The target is a core-binding (CB) domain-containing protein from a Candidatus Bathyarchaeota archaeon.

Target sequence: MAFDKLYDYRERLERSIRRIKGMPNASYALRFLEHLTSLGLSAARISKYAALLPVILRLFEGKDLAKVTREDVERAVAWINQQPYAESTNQDVKHILKKLIQYVKCGSCTDGTPIPPESV

Starting nanobody (VHH), numbered sequentially along the chain: EVQLLESGGGLVQPGGSLRLSCAASGRTSLILLMAWFRQAPGKERELVSEIDNGGSTNYADSVKGRFTISRDNSKNTLYLQMNSLKPEDTAVYYCNARHFGSGTLRNYWGQGTLVTVSS

Predicted starting complex, target first:
């Protein structure tokens, strides 16, 4: 009982990974999460990213993420802005989108990584 | 693959202290969480304490204030400092690592180290 908070992250992350595995572009998302884990992000942050990645992947179902253009990203951002999300959720989804594209294009998403035009 | 090796168990009197260690080797950069579990005879394995990559910790109510989990990332070693030990702390203590690699969440377990608290 006293462990329910951290237990929730373990279970939620497992469910989120399962959802991601069933989607197009799943391998990019899974490698992204693995990269973030190797950088030392907290379990809570990894769980949040994993929970929101399906929303992002759905926006690019018809396209290899490696071939996503600035126009594709702008269209995705416009769609996110039209959703009835709380402001914090809206910002989280856009932040994770930016980091995912940065990772896919540049192999990293740390602050010192070059930012591809698609992520700006 | 991750290997975990616990040490530091033993016999101690009530009120005494022990420090458990768990040396991790292998693909340790992909460890998301590390934890101590324990299993007393005839009981289910229970989570004692855990620590994530960000340093956030959690403790079972029964050990809060008496036990301290920590890790030394330079040595890939997890610690449990156990103070004010009670007979009910008697158990086999297991190190656990939650690992995320190749798109899969896995648990790795050590072999366990016995802690006996007895007069």
């Amino acid at each position: 009982m006293a462990f329910d908070k951290l237990y929730d992250y373990r279970e939620r992350l497992e469910r989120s990974i399962r959802r991601i595995k069933g989607m197009p572009n799943a391998s990019y998302a899974l490698r992204f999460l693995e990269h973030l884990t190797s950088l030392g992000l907290s379990a809570a942050r990894i769980s949040k990213y994993a929970a929101l990645l399906p929303v992002i992947l759905r926006l690019f179902e018809g396209k290899d993420l490696a071939k996503v253009t600035r126009e594709d990203v702008e269209r995705a951002v416009a769609w996110i802005n039209q959703q009835p999300y709380a402001e914090s959720t809206n910002q989280d989804v856009k932040h994770i989108l930016k980091k995912l594209i940065q990772y896919v294009k540049c192999g990293s998403c740390t602050d010192g990584t070059p930012i591809p035009p698609e992520s700006v | 693959e991750v290997q975990l090796l616990e040490s530091g168990g033993g016999l101690v009197q009530p009120g005494g202290s022990l420090r458990l260690s768990c040396a991790a080797s292998g693909r340790t950069s992909l460890i998301l969480l590390m934890a101590w579990f324990r299993q007393a005879p005839g009981k289910e394995r229970e989570l004692v304490s855990e620590i994530d990559n960000g340093g956030s910790t959690n403790y079972a109510d029964s050990v809060k204030g008496r036990f301290t989990i920590s890790r030394d990332n330079s040595k890939n070693t997890l610690y449990l400092q156990m103070n004010s030990l009670k007979p009910e702390d008697t158990a086999v203590y297991y190190c656990n690592a939650r690992h995320f690699g190749s798109g899969t969440l896995r648990n790795y377990w050590g072999q366990g180290t016995l802690v006996t608290v007895s007069s």

All structures and binding outcomes here are computational predictions, not measurements.

## Candidate 1

With the starting nanobody as the baseline, what does N58Y in CDR2 do?

Result: Predicted binding is essentially unchanged. N58 rests against target L6, whereas the larger tyrosine only grazes it. Elsewhere, binder R98 gains packing against target R10 and binder D61 leaves target A2. The baseline stays.

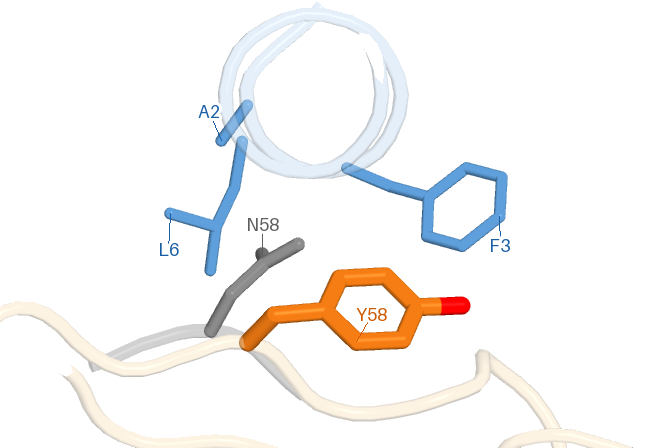
N58Y near target A2, F3 and L6, with the old side chain in gray, the new one in orange and target residues in blue. These views use one predicted model apiece and draw its polar contacts as dashes; a bond that most other predictions lack is treated as absent in the text.

## Candidate 2

How does R27N in CDR1 affect the prediction?

Result: The edit is predicted to leave binding about the same. R27 forms a salt bridge with target E34, while neutral asparagine makes no lasting contact. That charge pair appears dispensable, but removing it brings no gain, so R27 remains.

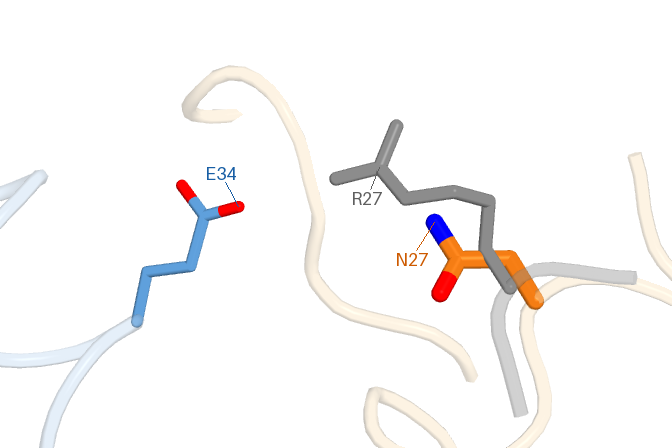
R27N with target E34.

## Candidate 3

What happens with D52N in CDR2?

Result: The candidate is far less likely to bind, by the model, and is dropped. D52 lies against target S42 and A43 and hydrogen-bonds to the backbone of A43, where a loop enters a helix. With asparagine, no reliable bound arrangement emerges. The two side chains are similar in size, so the negative charge probably matters: it suits the exposed backbone NH groups at the start of a helix.

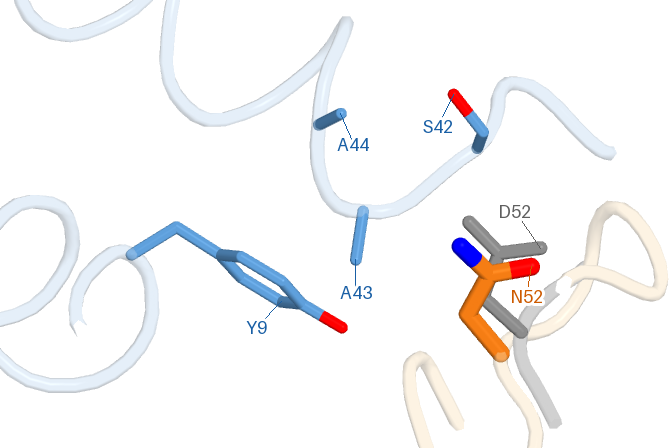
D52N with target Y9, S42, A43 and A44.

## Candidate 4

How does the nanobody fare with L105H in CDR3?

Result: Predicted binding is much weaker. L105 packs against target L13 and E14 on a helix face, but the histidine variant cannot be placed on the target with confidence. A polar ring is probably a poor substitute for leucine's nonpolar branches here. Leucine stays.

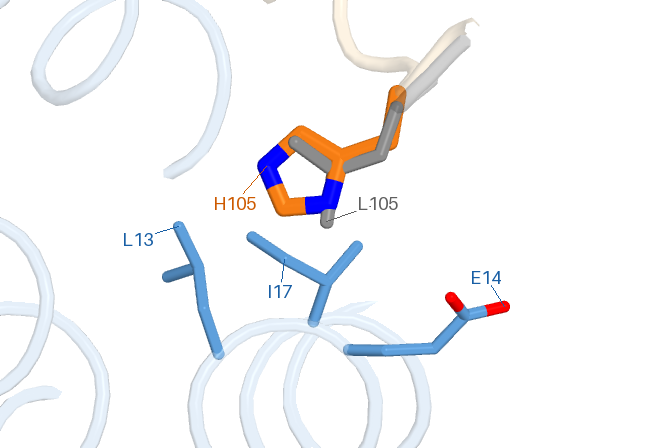
L105H with target L13, E14 and I17.

## Candidate 5

What is the effect of F100H in CDR3?

Result: The edit is expected to reduce affinity sharply and is discarded. F100 sits against target I17, L33 and E34, and with histidine the modelled complex becomes uncertain. Although histidine is also aromatic, it is smaller and more polar, which likely suits this largely hydrophobic patch poorly.

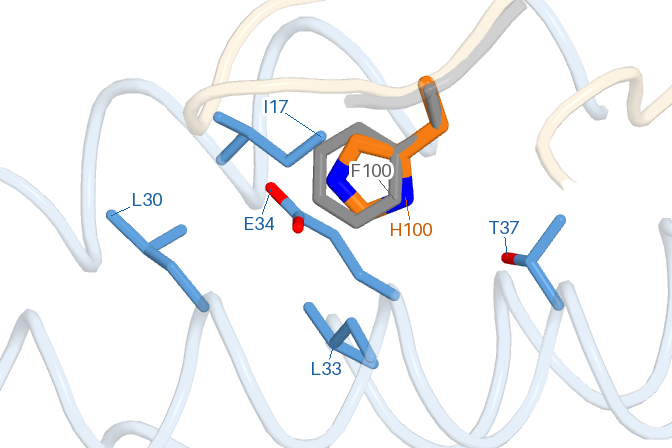
F100H with target I17, L30, L33, E34 and T37.

## Candidate 6

Does G101A in CDR3 change predicted binding?

Result: The candidate is about as likely to bind as the baseline, by the model. Glycine and alanine both just brush target E34. Binder N96 gains a hydrogen bond to target R10, and binder R98 packs against the same residue, without evident benefit. The edit is not kept.

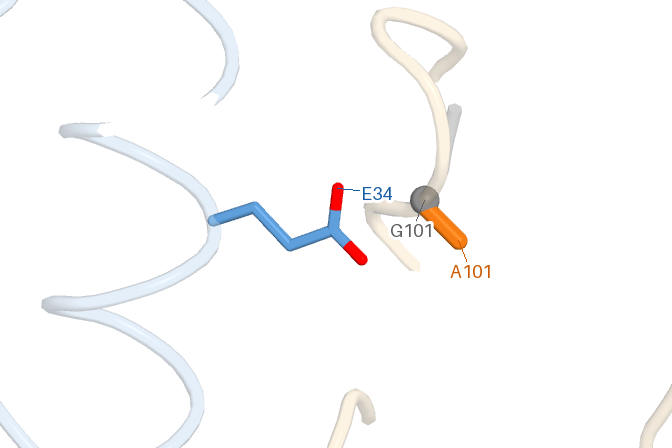
G101A with target E34.

## Candidate 7

What does Y59E in CDR2 do?

Result: Expected affinity holds roughly steady. Y59 only skims target A2 and F3, and glutamate has no consistent contact, so little seems to be at stake. Binder N96 gains a hydrogen bond to target R10, while binder D61 loses its contact with target A2. The baseline is unchanged.

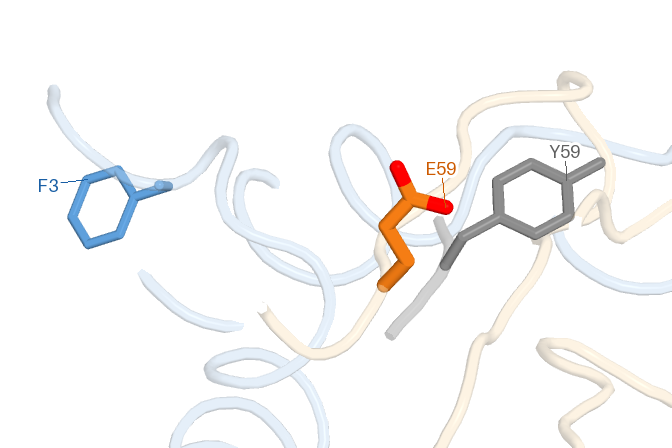
Y59E with target F3.

## Candidate 8

How does L30G/R98V, spanning CDR1 and CDR3, compare with the baseline?

Result: This is a better predicted binder, and it becomes the baseline. Binder L30 packs against target E34, whereas glycine only grazes target T37. R98 forms a salt bridge with target E14 but also sits near the positive target R10. Valine gives up both charge interactions and packs against R10. Elsewhere, the backbone of binder G103 gains a hydrogen bond to target E34, and binder L33 leaves target A43.

Relief of charge repulsion is a plausible explanation, but neither edit is tested alone, so the credit belongs to the pair.

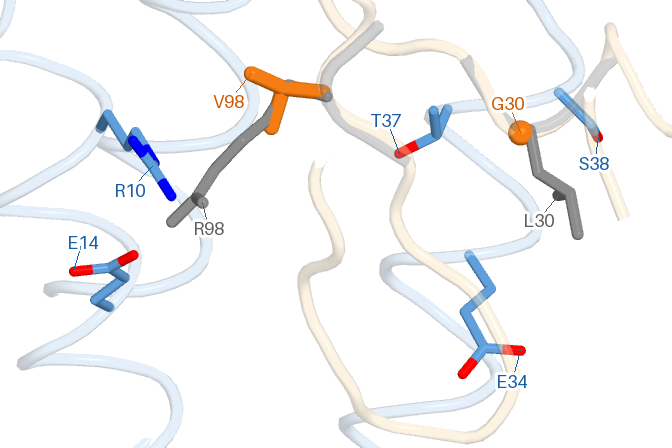
L30G/R98V with target R10, E14, E34, T37 and S38.

## Candidate 9

On the L30G/R98V baseline, what follows from N53T in CDR2?

Result: The edit is predicted to impair binding, so N53 stays. Threonine keeps asparagine's packing against target G40 and hydrogen-bonds to the backbone of target G40 and L41. However, binder L32 and D52 both lose their packing against target A43. That loss may outweigh the local hydrogen bonding.

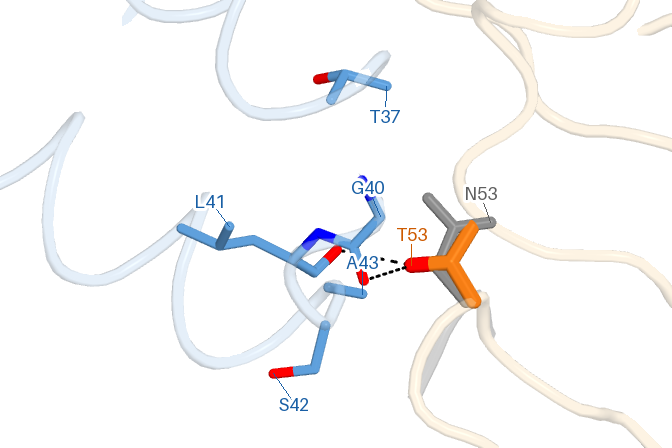
N53T with target T37, G40, L41, S42 and A43.

## Candidate 10

What does G103H in CDR3 do?

Result: Predicted binding is stronger, and the edit joins the baseline. G103 hydrogen-bonds to target K21 and E34 through its backbone. Histidine preserves those bonds, while its side chain packs against target L30 and hydrogen-bonds to E34. A polar ring seems well matched to a site with a hydrophobic residue beside an acidic one.

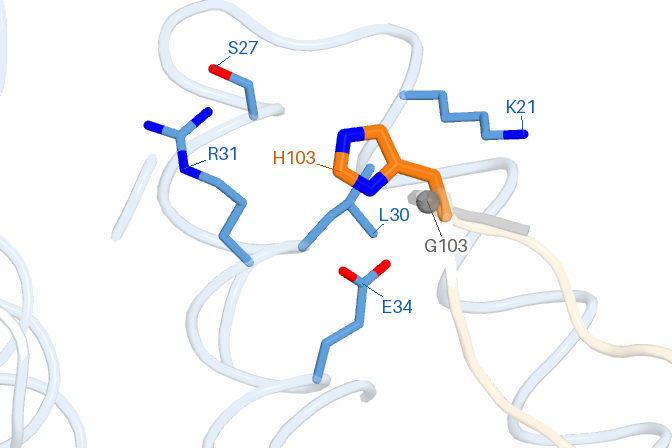
G103H with target K21, S27, L30, R31 and E34.

## Candidate 11

With L30G/R98V/G103H in place, how does L32I/L105D in CDR1 and CDR3 fare?

Result: It is a far poorer predicted binder and is set aside. In the baseline, binder L32 packs against target T37, A43 and I46, and binder L105 against target L13, E14 and I17. The variant has no dependable binding geometry. Aspartate would put a negative charge beside nonpolar residues and E14, a likely problem given the outcome of L105H. Isoleucine's different branching may also matter, but the effects cannot be separated.

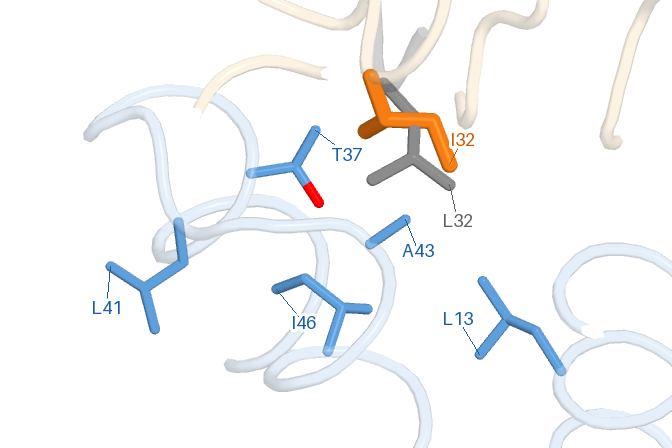
L32I, with the variant laid onto the earlier design's pose, near target L13, T37, L41, A43 and I46.

## Candidate 12

What happens with N53F/F100L in CDR2 and CDR3?

Result: Expected affinity falls steeply, and neither edit is kept. Phenylalanine at 53 still meets target G40 but loses asparagine's hydrogen bond to the backbone of target L41. Leucine at 100 retains target L33 and E34 but no longer reaches I17. Binder F37 gains contact with target Y7, while binder L32 leaves target A43. Either edit, or both, could be responsible.

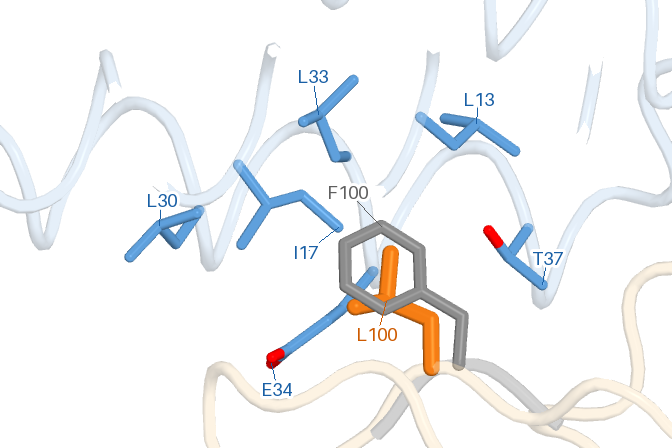
F100L with target L13, I17, L30, L33, E34 and T37.

## Candidate 13

How does G101N in CDR3 affect the prediction?

Result: The candidate is less likely to bind, by the model. Like glycine, asparagine makes only glancing contact with target E34, so the contacts do not explain the decline. G101 stays.

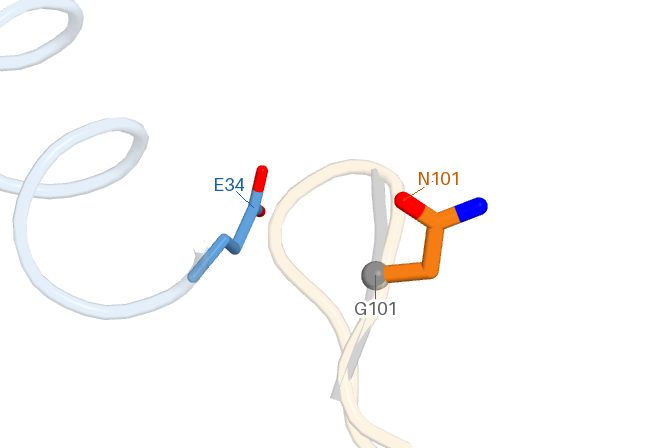
G101N with target E34.

## Candidate 14

What does N58Y in CDR2 do on the L30G/R98V/G103H baseline?

Result: The edit is expected to enhance affinity and is carried forward. Here N58 just brushes target A2 and K5, whereas tyrosine packs against target D4 and K5. The backbone of binder S102 loses its hydrogen bond to target E34.

The broad ring probably helps by reaching a loop that asparagine hardly engages. The same edit is neutral in candidate 1, so its predicted value depends on the rest of the design.

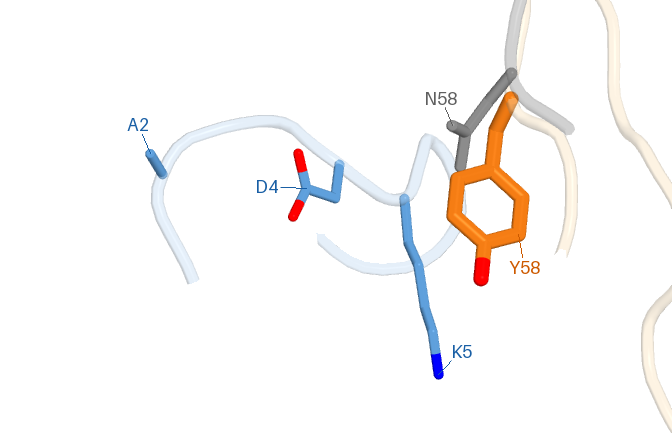
N58Y with target A2, D4 and K5.

## Candidate 15

Now that the baseline includes Y58, what is the effect of D52N in CDR2?

Result: Predicted binding is again much weaker. D52 packs against target L6, S42 and A43 and hydrogen-bonds to the A43 backbone, while the asparagine variant yields no trustworthy complex. The same outcome on different baselines supports a need for the carboxylate, and D52 stays.

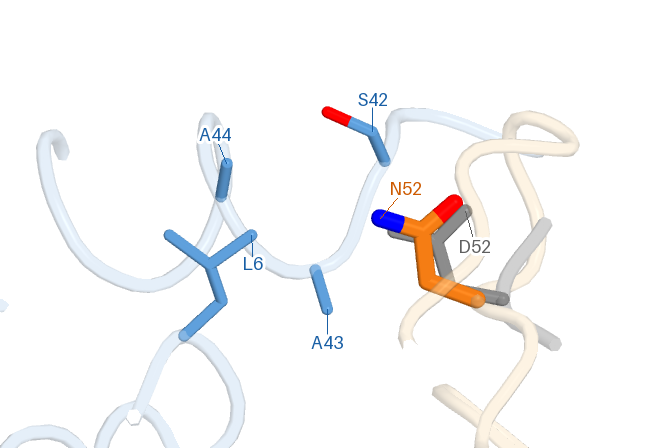
D52N with target L6, S42, A43 and A44.

## Candidate 16

How does the nanobody fare with G54L in CDR2?

Result: The edit is predicted to impair binding severely and is dropped. G54 lightly touches target G40 and S42, and leucine packs against S42. However, binder L32 and D52 lose their packing against target A43, and D52 also loses its hydrogen bond to the A43 backbone.

There are gains: binder E50 forms a salt bridge with target R10, binder N96 hydrogen-bonds to R10, and the backbone of binder S102 bonds to target E34. These evidently do not compensate, suggesting that the added bulk dislodges CDR2 from an important anchor.

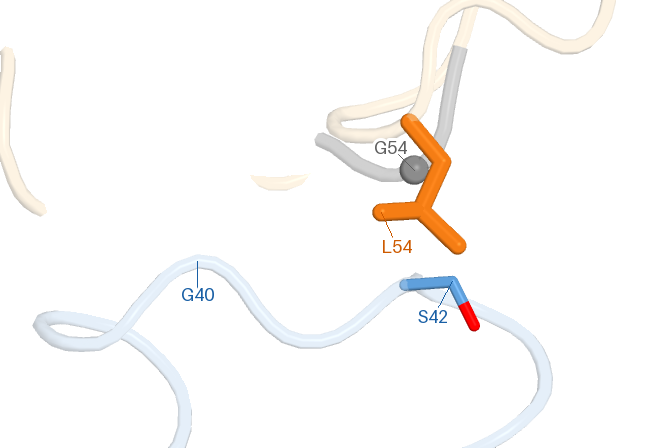
G54L with target G40 and S42.

## Candidate 17

What follows from H103S in CDR3?

Result: This is a poorer predicted binder, so H103 remains. Serine keeps the backbone bonds to target K21 and E34 and the packing against target L30, but loses the side-chain hydrogen bond to E34. Binder N107 also loses its bond to target R10, although the backbone of binder S102 regains one to E34. Both glycine and serine fare worse than histidine, suggesting that its reach to E34 matters.

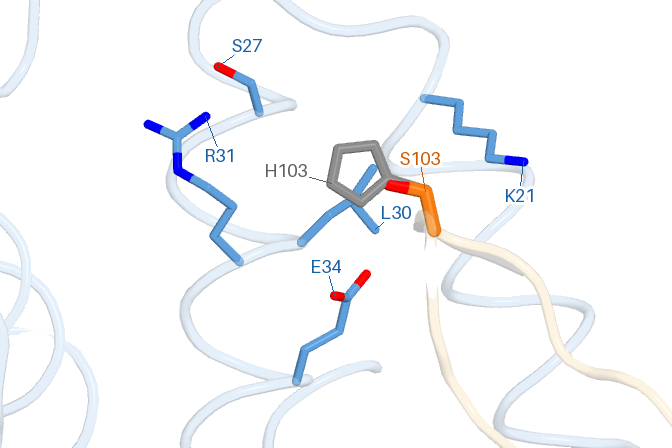
H103S with target K21, S27, L30, R31 and E34.

## Candidate 18

What does G101S in CDR3 do?

Result: The edit is expected to reduce affinity greatly and is not kept. Serine, like glycine, only skims target E34, while binder Y58 loses its packing against target D4. These small contact changes do not readily account for so large a drop.

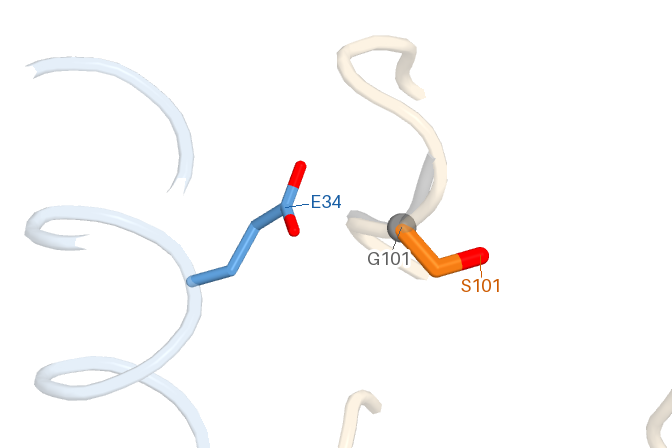
G101S with target E34.

## What the predictions favor

The best design overall is candidate 14, which carries L30G/N58Y/R98V/G103H. It is a far better predicted binder than the starting nanobody, and its interface is modelled with confidence.

Final sequence: EVQLLESGGGLVQPGGSLRLSCAASGRTSGILLMAWFRQAPGKERELVSEIDNGGSTYYADSVKGRFTISRDNSKNTLYLQMNSLKPEDTAVYYCNAVHFGSHTLRNYWGQGTLVTVSS

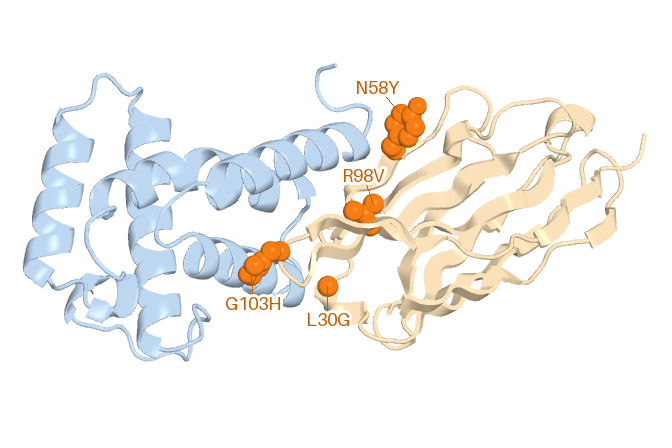
The whole final complex, with the target in pale blue, the binder in pale orange and side chains that differ from the start as orange spheres.

On the target's helices, the predictions favor hydrophobic side chains: binder F100 against target I17, L33 and E34, binder L105 against target L13, E14 and I17, and binder L32 against target T37, A43 and I46. Histidine suits binder position 103, where it can both pack against target L30 and hydrogen-bond to E34. Near target R10, uncharged V98 is favored as part of L30G/R98V, with binder N107 supplying a hydrogen bond.

Around the target's G40 to A43 stretch, the predictions favor aspartate at binder 52 to bond to the A43 backbone, asparagine at 53 and a compact glycine at 54. Toward the target's N terminus, binder Y58 packs against target D4 and K5, while binder E50 bonds to the backbone of target L6 and Y7.

The predictions argue against polar replacements at binder 100 or 105, neutralizing D52, and edits at 53 or 54 that loosen the hold on target A43. Glycine is the safest choice at binder 101: alanine is tolerated in the starting design, but asparagine and serine weaken predicted binding on later baselines.